# Side-chain requirements of a nanobody against a DUF866 protein

The target was a DUF866-domain-containing protein from saccharomyceta.

Target sequence: MPLALALSAELTGVTDLQPVDSPDSPYIYSFKLECTSCRETHPNFVDLTAYEMHDLSGSRGEANFVWRCRSCRRESSASFKAKPVPYTIEDSAKWKNVVEFEVRGLEFTEFKVEGPWTCKSEANGAIFEEVDLSQGEWFDYDEKAGEEVMITDVKWQIRRS

Starting nanobody, numbered sequentially along the chain: QVQLVESGGGMVQPGGSLRLSCAASGFTFKFSAMAWVRRAPGKGPEWVSTISYSSKKIYYADSVKGRFTISRDNAKNTLYLQMNSLKPEDTALYYCARAPGSSGRLGLPIISYWGQGTQVTVSS

Co-folded model of the target and the binder:
Amino acid sequence: MPLALALSAELTGVTDLQPVDSPDSPYIYSFKLECTSCRETHPNFVDLTAYEMHDLSGSRGEANFVWRCRSCRRESSASFKAKPVPYTIEDSAKWKNVVEFEVRGLEFTEFKVEGPWTCKSEANGAIFEEVDLSQGEWFDYDEKAGEEVMITDVKWQIRRS
Amino acid sequence: QVQLVESGGGMVQPGGSLRLSCAASGFTFKFSAMAWVRRAPGKGPEWVSTISYSSKKIYYADSVKGRFTISRDNAKNTLYLQMNSLKPEDTALYYCARAPGSSGRLGLPIISYWGQGTQVTVSS
């Protein structure tokens, strides 16, 4: 089943918002999940990265995340379908799918944003690193433009894609 | 739940030094920008310093530049403020705070949680 993590945020003076995600510094996505067979929930957030692969039982291949429901014992999996899509100034205040997954036997029920994002000055292309979205907002100053920049009203949604 | 616990305050003569610590829990410290804020008797809060989570961006209020050094230990979830050449006007209750960004130009770090504070008193 294809799922997406969607983002909506108000961007002021910045564009090209995306996670810091590379083989040397993988972005860690944290989700709560639910078994689709028996509706058992995992008690804690689980962590996924695009750069780790885990074996499925019975030599059935690999996925980025593999989980066995403690109630019904079914094996479930999730994999990233593509690289993250940047959220741009043109997307501001609109919902956009920024990460896509193929899931089997589970659904993600909640996303917890942690870890670094980057964005760029809309005026001059200067890069802002270490963008922390976990408080629903981020503020900085664009030295070249002489203006404040911000990301506000940060919202997340998990939806079919 | 976010908790910030400051320590290391005390009484010191002008020209002395103190090192403040802030133990953090309840959030992912290693990805959060952090700040020190102080409140002098009878005055509102004053921003002192901000540090980005990798320590690559560090900013100070003009009143403390060259005398104070902010630092952090992400393995211990601890924020520090080394205060040298202390002056009577540095007398205040010092708080650590979780910052929404690294810039001091936006004024006080916006809010999540402030600690209980640690008192610094500089008097002859």

All structures, and all gains, losses and ties in binding, were computed rather than measured.

## Around target Phe139, Pro116 and Asp132

The first variant carried methionine in place of Gly101, a binder CDR3 residue that grazed target Trp138 and Phe139. It was predicted to bind far less readily than the starting design, which remained the template. No reliable pose emerged, but the backbone probably lay too near this target strand to admit a long side chain.

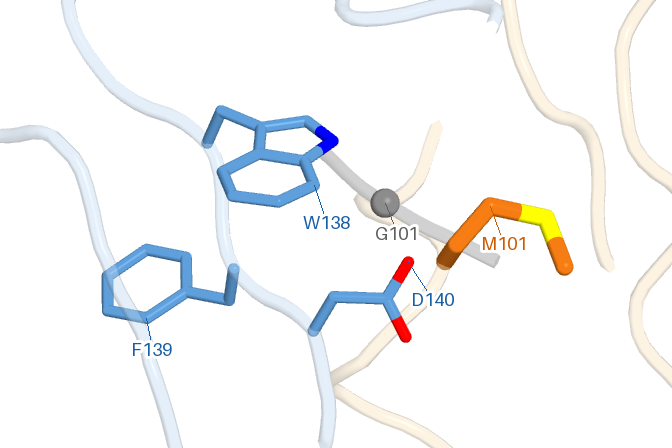
Methionine (orange) in place of Gly101 (gray), overlaid on the template's pose, with target Trp138, Phe139 and Asp140 (blue). Dashes in these pictures mark polar contacts in a single prediction; the description keeps to bonds found in a majority of the models.

Valine in place of Gly101 was next combined with valine in place of Tyr53, a CDR2 residue that rested against target Pro116 and Glu130. The predicted effect on binding was severely detrimental. The binder could not be placed with confidence; crowding at position 101 would fit both variants, although the two mutations could not be judged separately.

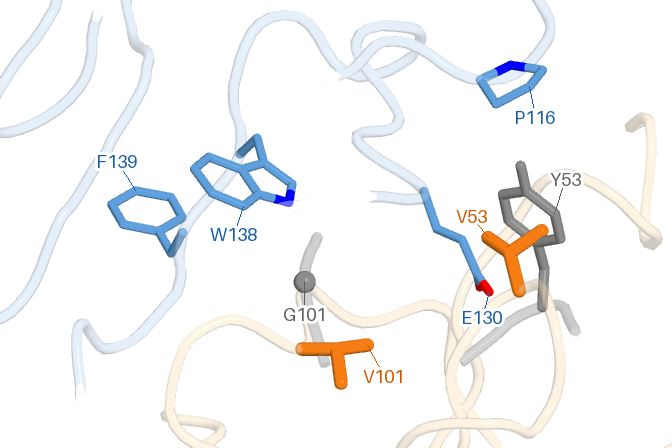
Valines in place of Tyr53 and Gly101, overlaid on the template's pose, with target Pro116, Glu130, Trp138 and Phe139.

In CDR1, lysine was introduced in place of Ser32, which lightly contacted target Asp132. With lysine present, the binder's hold was expected to loosen greatly. The pose was uncertain, and a lack of room may have outweighed any attraction to the nearby acid.

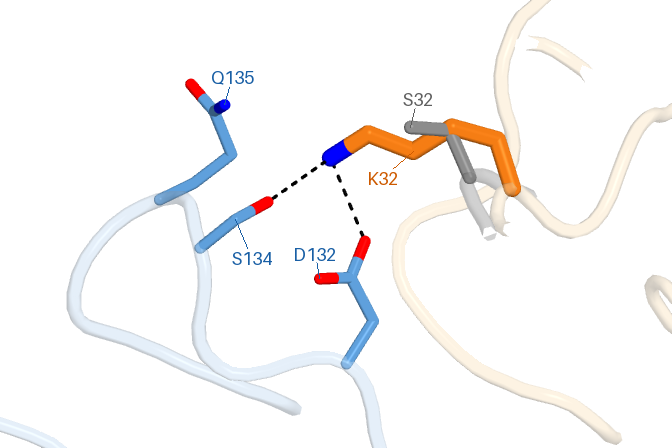
Lysine in place of Ser32, with target Asp132, Ser134 and Gln135.

Methionine in place of Tyr53 removed the ring lying against target Pro116 and Glu130. This variant was predicted to bind more readily and became the template. Methionine kept both contacts and the backbone hydrogen bond to Glu130, and also reached Asp132, though not in every model. Its flexible chain probably followed this surface better than a rigid ring.

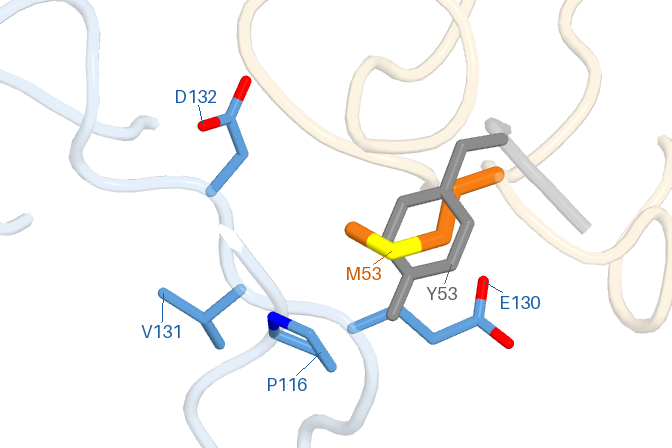
Methionine in place of Tyr53, with target Pro116, Glu130, Val131 and Asp132.

Leucine was then put in place of Pro100, which lay against target Phe139 and shared a backbone hydrogen bond with it. The computed effect was favorable, and the mutation was carried forward. Leucine preserved both interactions and added packing against target Gln135, while binder Ser103 lost contact with target Asp140. The longer hydrophobic side chain plausibly filled space that proline left open.

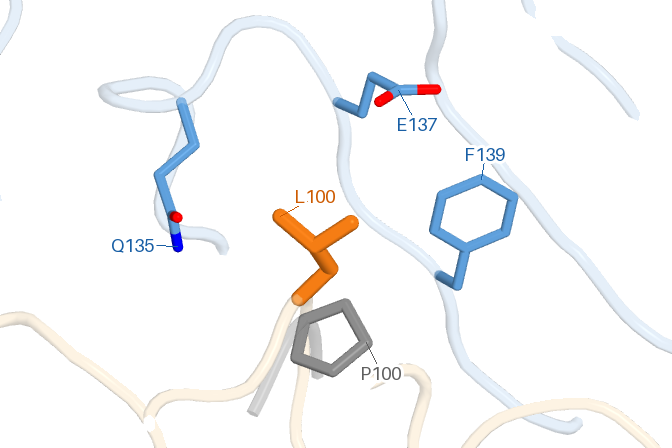
Leucine in place of Pro100, with target Gln135, Glu137 and Phe139.

The next variant had valine in place of Met53, which contacted target Pro116 and Glu130, and histidine in place of Tyr59, which skimmed target Glu143. With both present, the modelled hold loosened, and the pair was dropped. Histidine remained peripheral, whereas valine kept Glu130 but lost Pro116. Its shorter reach was a likely, though unisolated, cause.

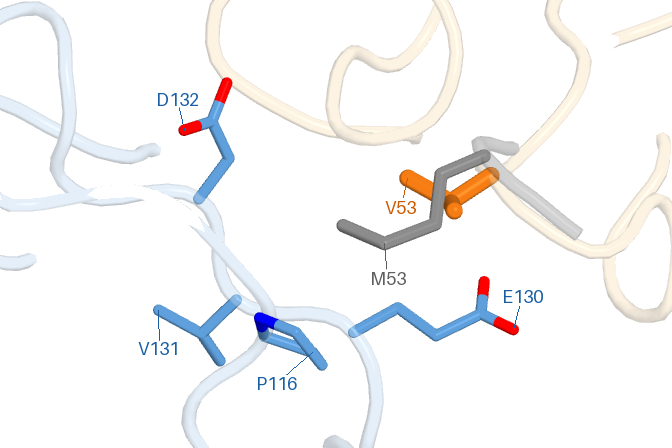
Valine in place of Met53, with target Pro116, Glu130, Val131 and Asp132.

## Along the CDR3 loop

Tyrosine was tried in place of Arg105, which had no persistent target partner in this template. The variant was predicted to bind much as before and was not retained. Tyrosine only brushed target Glu148, and binder Met53 again met target Asp132. Position 105 seemed to contribute little in this background.

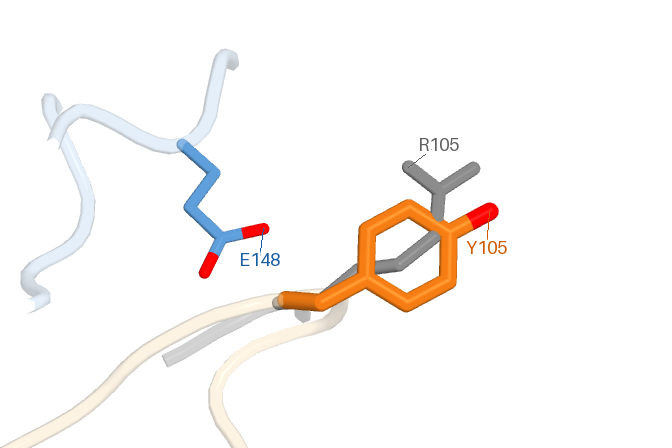
Tyrosine in place of Arg105, with target Glu148.

Alanine in place of Tyr59, at the fringe of target Glu143, accompanied isoleucine in place of Leu100, which lay against target Gln135 and Phe139. The predicted effect was about neutral, leaving the template unchanged. Alanine made no lasting contact, while isoleucine kept leucine's partners and added Glu137. Binder Ser102 and Ser103 gained hydrogen bonds to the target, but Met53 and Ser54 lost their backbone bonds to target Glu130, so gains in CDR3 may have offset losses in CDR2.

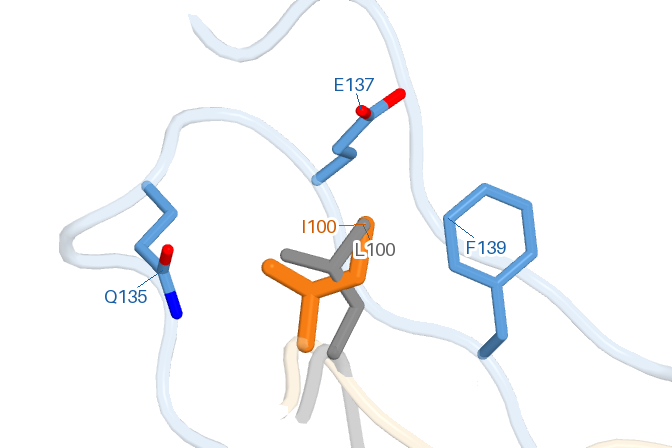
Isoleucine in place of Leu100, with target Gln135, Glu137 and Phe139.

Leucine in place of Gly104 and glutamine in place of Tyr113 altered residues in marginal contact with target Tyr141 and Gln135, respectively. The binder's hold was expected to stay much the same, and the template stood. Leucine found no stable partner, and glutamine remained marginal, suggesting two tolerant positions. Elsewhere, binder Ser103 regained target Asp140, while binder Ala99 lost its backbone hydrogen bond to Gln135.

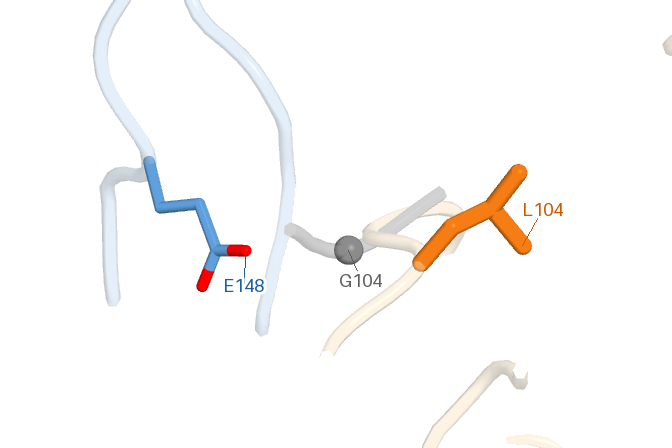
Leucine in place of Gly104, with target Glu148.

## CDR2 and the acidic surface

Leucine was placed at position 57 in place of Lys57, which in the template only grazed target Phe128. This variant was predicted to bind far less readily and was discarded. Leucine made no steady contact, although binder Ser103 gained packing against target Asp140 and Tyr141. These changes did not explain so large a loss. Lys57 had formed a salt bridge with Asp140 in the starting design, however, so its charge may have mattered.

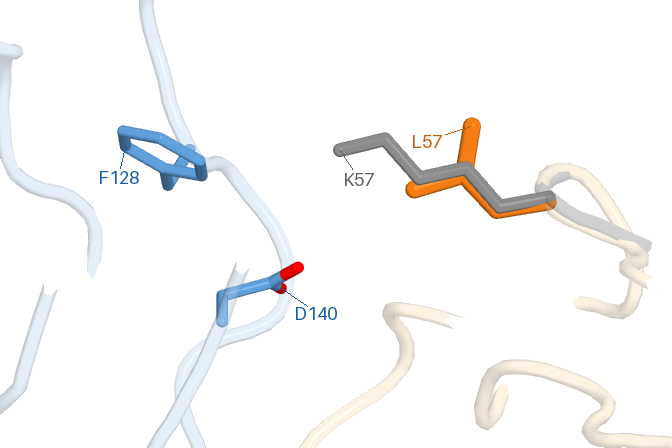
Leucine in place of Lys57, with target Phe128 and Asp140.

Aspartate in place of Ser54 and arginine in place of Ser112 replaced serines hydrogen-bonded to target Glu130 and Gln135, respectively. The computed effect was detrimental, and neither was kept. Arginine formed a salt bridge with target Glu137, and CDR3 gained some packing, but aspartate lost the hydrogen bonds to Glu130 and set a negative charge beside it. That exchange probably outweighed the gains.

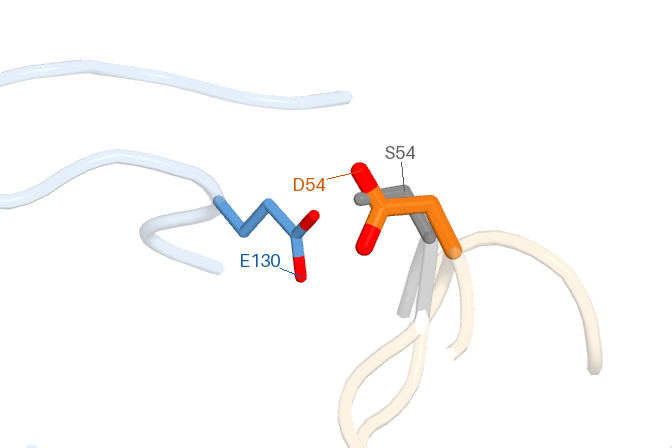
Aspartate in place of Ser54, with target Glu130.

Another variant carried tyrosine in place of Thr28 and arginine in place of Ser52, residues that hydrogen-bonded to target Glu114 and Glu130, respectively. With this pair, the predicted hold loosened, and the template was retained. Tyrosine leaned on Glu114, arginine paired with target Asp140, and CDR3 gained contacts. Both original hydrogen bonds disappeared, however, along with the contact between binder Phe31 and Glu114. A small hydroxyl side chain apparently suited at least one of these sites better.

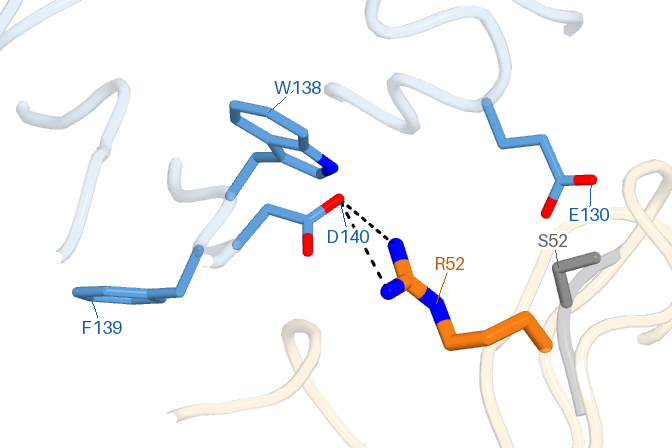
Arginine in place of Ser52, with target Glu130, Trp138, Phe139 and Asp140.

## The middle and base of CDR3

Asparagine in place of Leu106, which lightly touched target Tyr141, was combined with arginine in place of Pro109, which had no regular partner. The variant was predicted to bind more readily and became the template. Both new residues engaged target Glu148, asparagine through a hydrogen bond and arginine through a salt bridge. Binder Lys57 and Ser103 also recovered their contacts with target Asp140, as did binder Arg105 with Tyr141. Polar partners likely suited this acidic patch, although neither mutation could be credited alone.

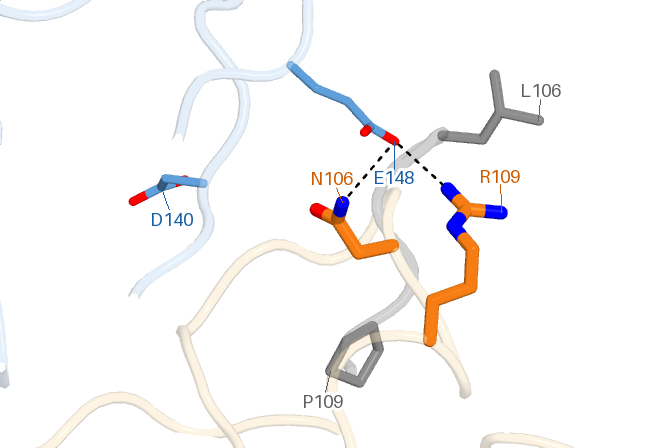
Asparagine and arginine in place of Leu106 and Pro109, with the earlier binder overlaid on the new pose beside target Asp140 and Glu148.

Threonine was introduced in place of Arg98, which hydrogen-bonded to target Ser134 and lay along Gln135. The predicted effect on binding was unfavorable, so arginine stayed. Threonine scarcely reached Gln135, the Ser134 bond vanished, and binder Ala99 lost its backbone bond to Gln135. The side chain was probably too short to span the gap.

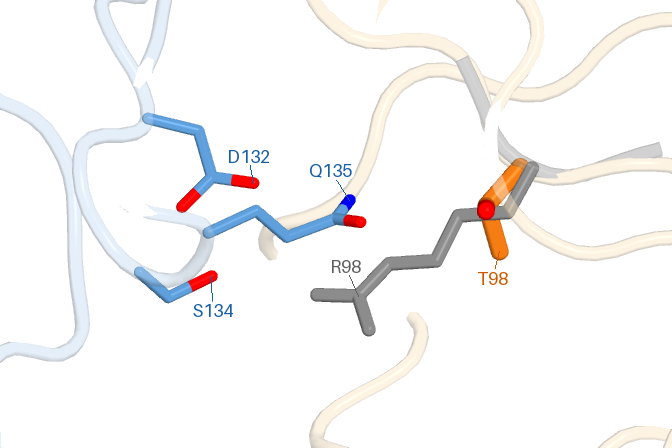
Threonine in place of Arg98, with target Asp132, Ser134 and Gln135.

Alanine in place of Arg98 altered the same partner of target Ser134 and Gln135. With alanine present, the hold was expected to loosen greatly, and the template was again kept. Alanine made no stable contact, and the Ala99 bond was again absent. Binder Lys57 also lost its salt bridge to target Asp140, where binder Ser103 traded packing for a hydrogen bond. Both replacements suggested that arginine supported neighboring contacts as well as its own.

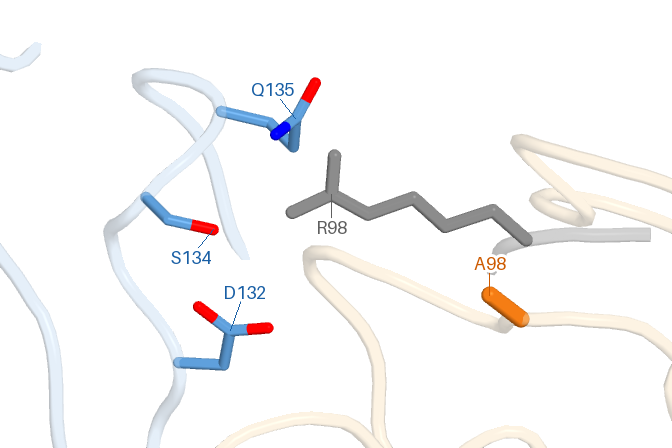
Alanine in place of Arg98, with target Asp132, Ser134 and Gln135.

## The interface as a whole

The highest-ranked design contained Met53, Leu100, Asn106 and Arg109. It was predicted to bind far better than the starting nanobody, with a confidently modelled interface.

Final sequence: QVQLVESGGGMVQPGGSLRLSCAASGFTFKFSAMAWVRRAPGKGPEWVSTISMSSKKIYYADSVKGRFTISRDNAKNTLYLQMNSLKPEDTALYYCARALGSSGRNGLRIISYWGQGTQVTVSS

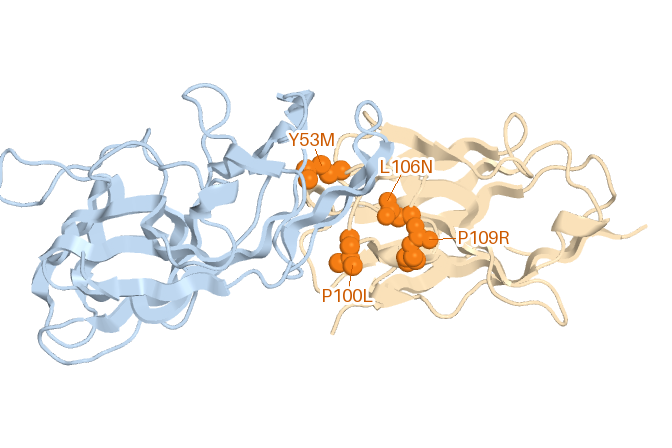
The final complex, with the target pale blue, the binder pale orange and side chains differing from the start as orange spheres.

The predictions favored hydrophobic side chains with sufficient reach at two binder positions: methionine at 53, against target Pro116 and Glu130, and leucine, or possibly isoleucine, at 100, against target Gln135 and Phe139. They also favored the long Arg98 at target Ser134 and Gln135, and positive or hydrogen-bonding partners for the target's acids: Lys57 for Asp140, and Asn106 together with Arg109 for Glu148. Small hydroxyl residues at binder positions 28, 52 and 54 appeared preferable beside target Glu114 and Glu130, although that evidence came from paired mutations.

The predictions disfavored bulk at binder Gly101, lysine at 32, shorter residues at 98, leucine at 57 and, probably, an acid beside target Glu130. Binder positions 59, 104, 105 and 113 appeared more tolerant. Variants that gained a salt bridge while giving up existing hydrogen bonds ranked lower, whereas the one that added it from a previously unengaged position ranked higher.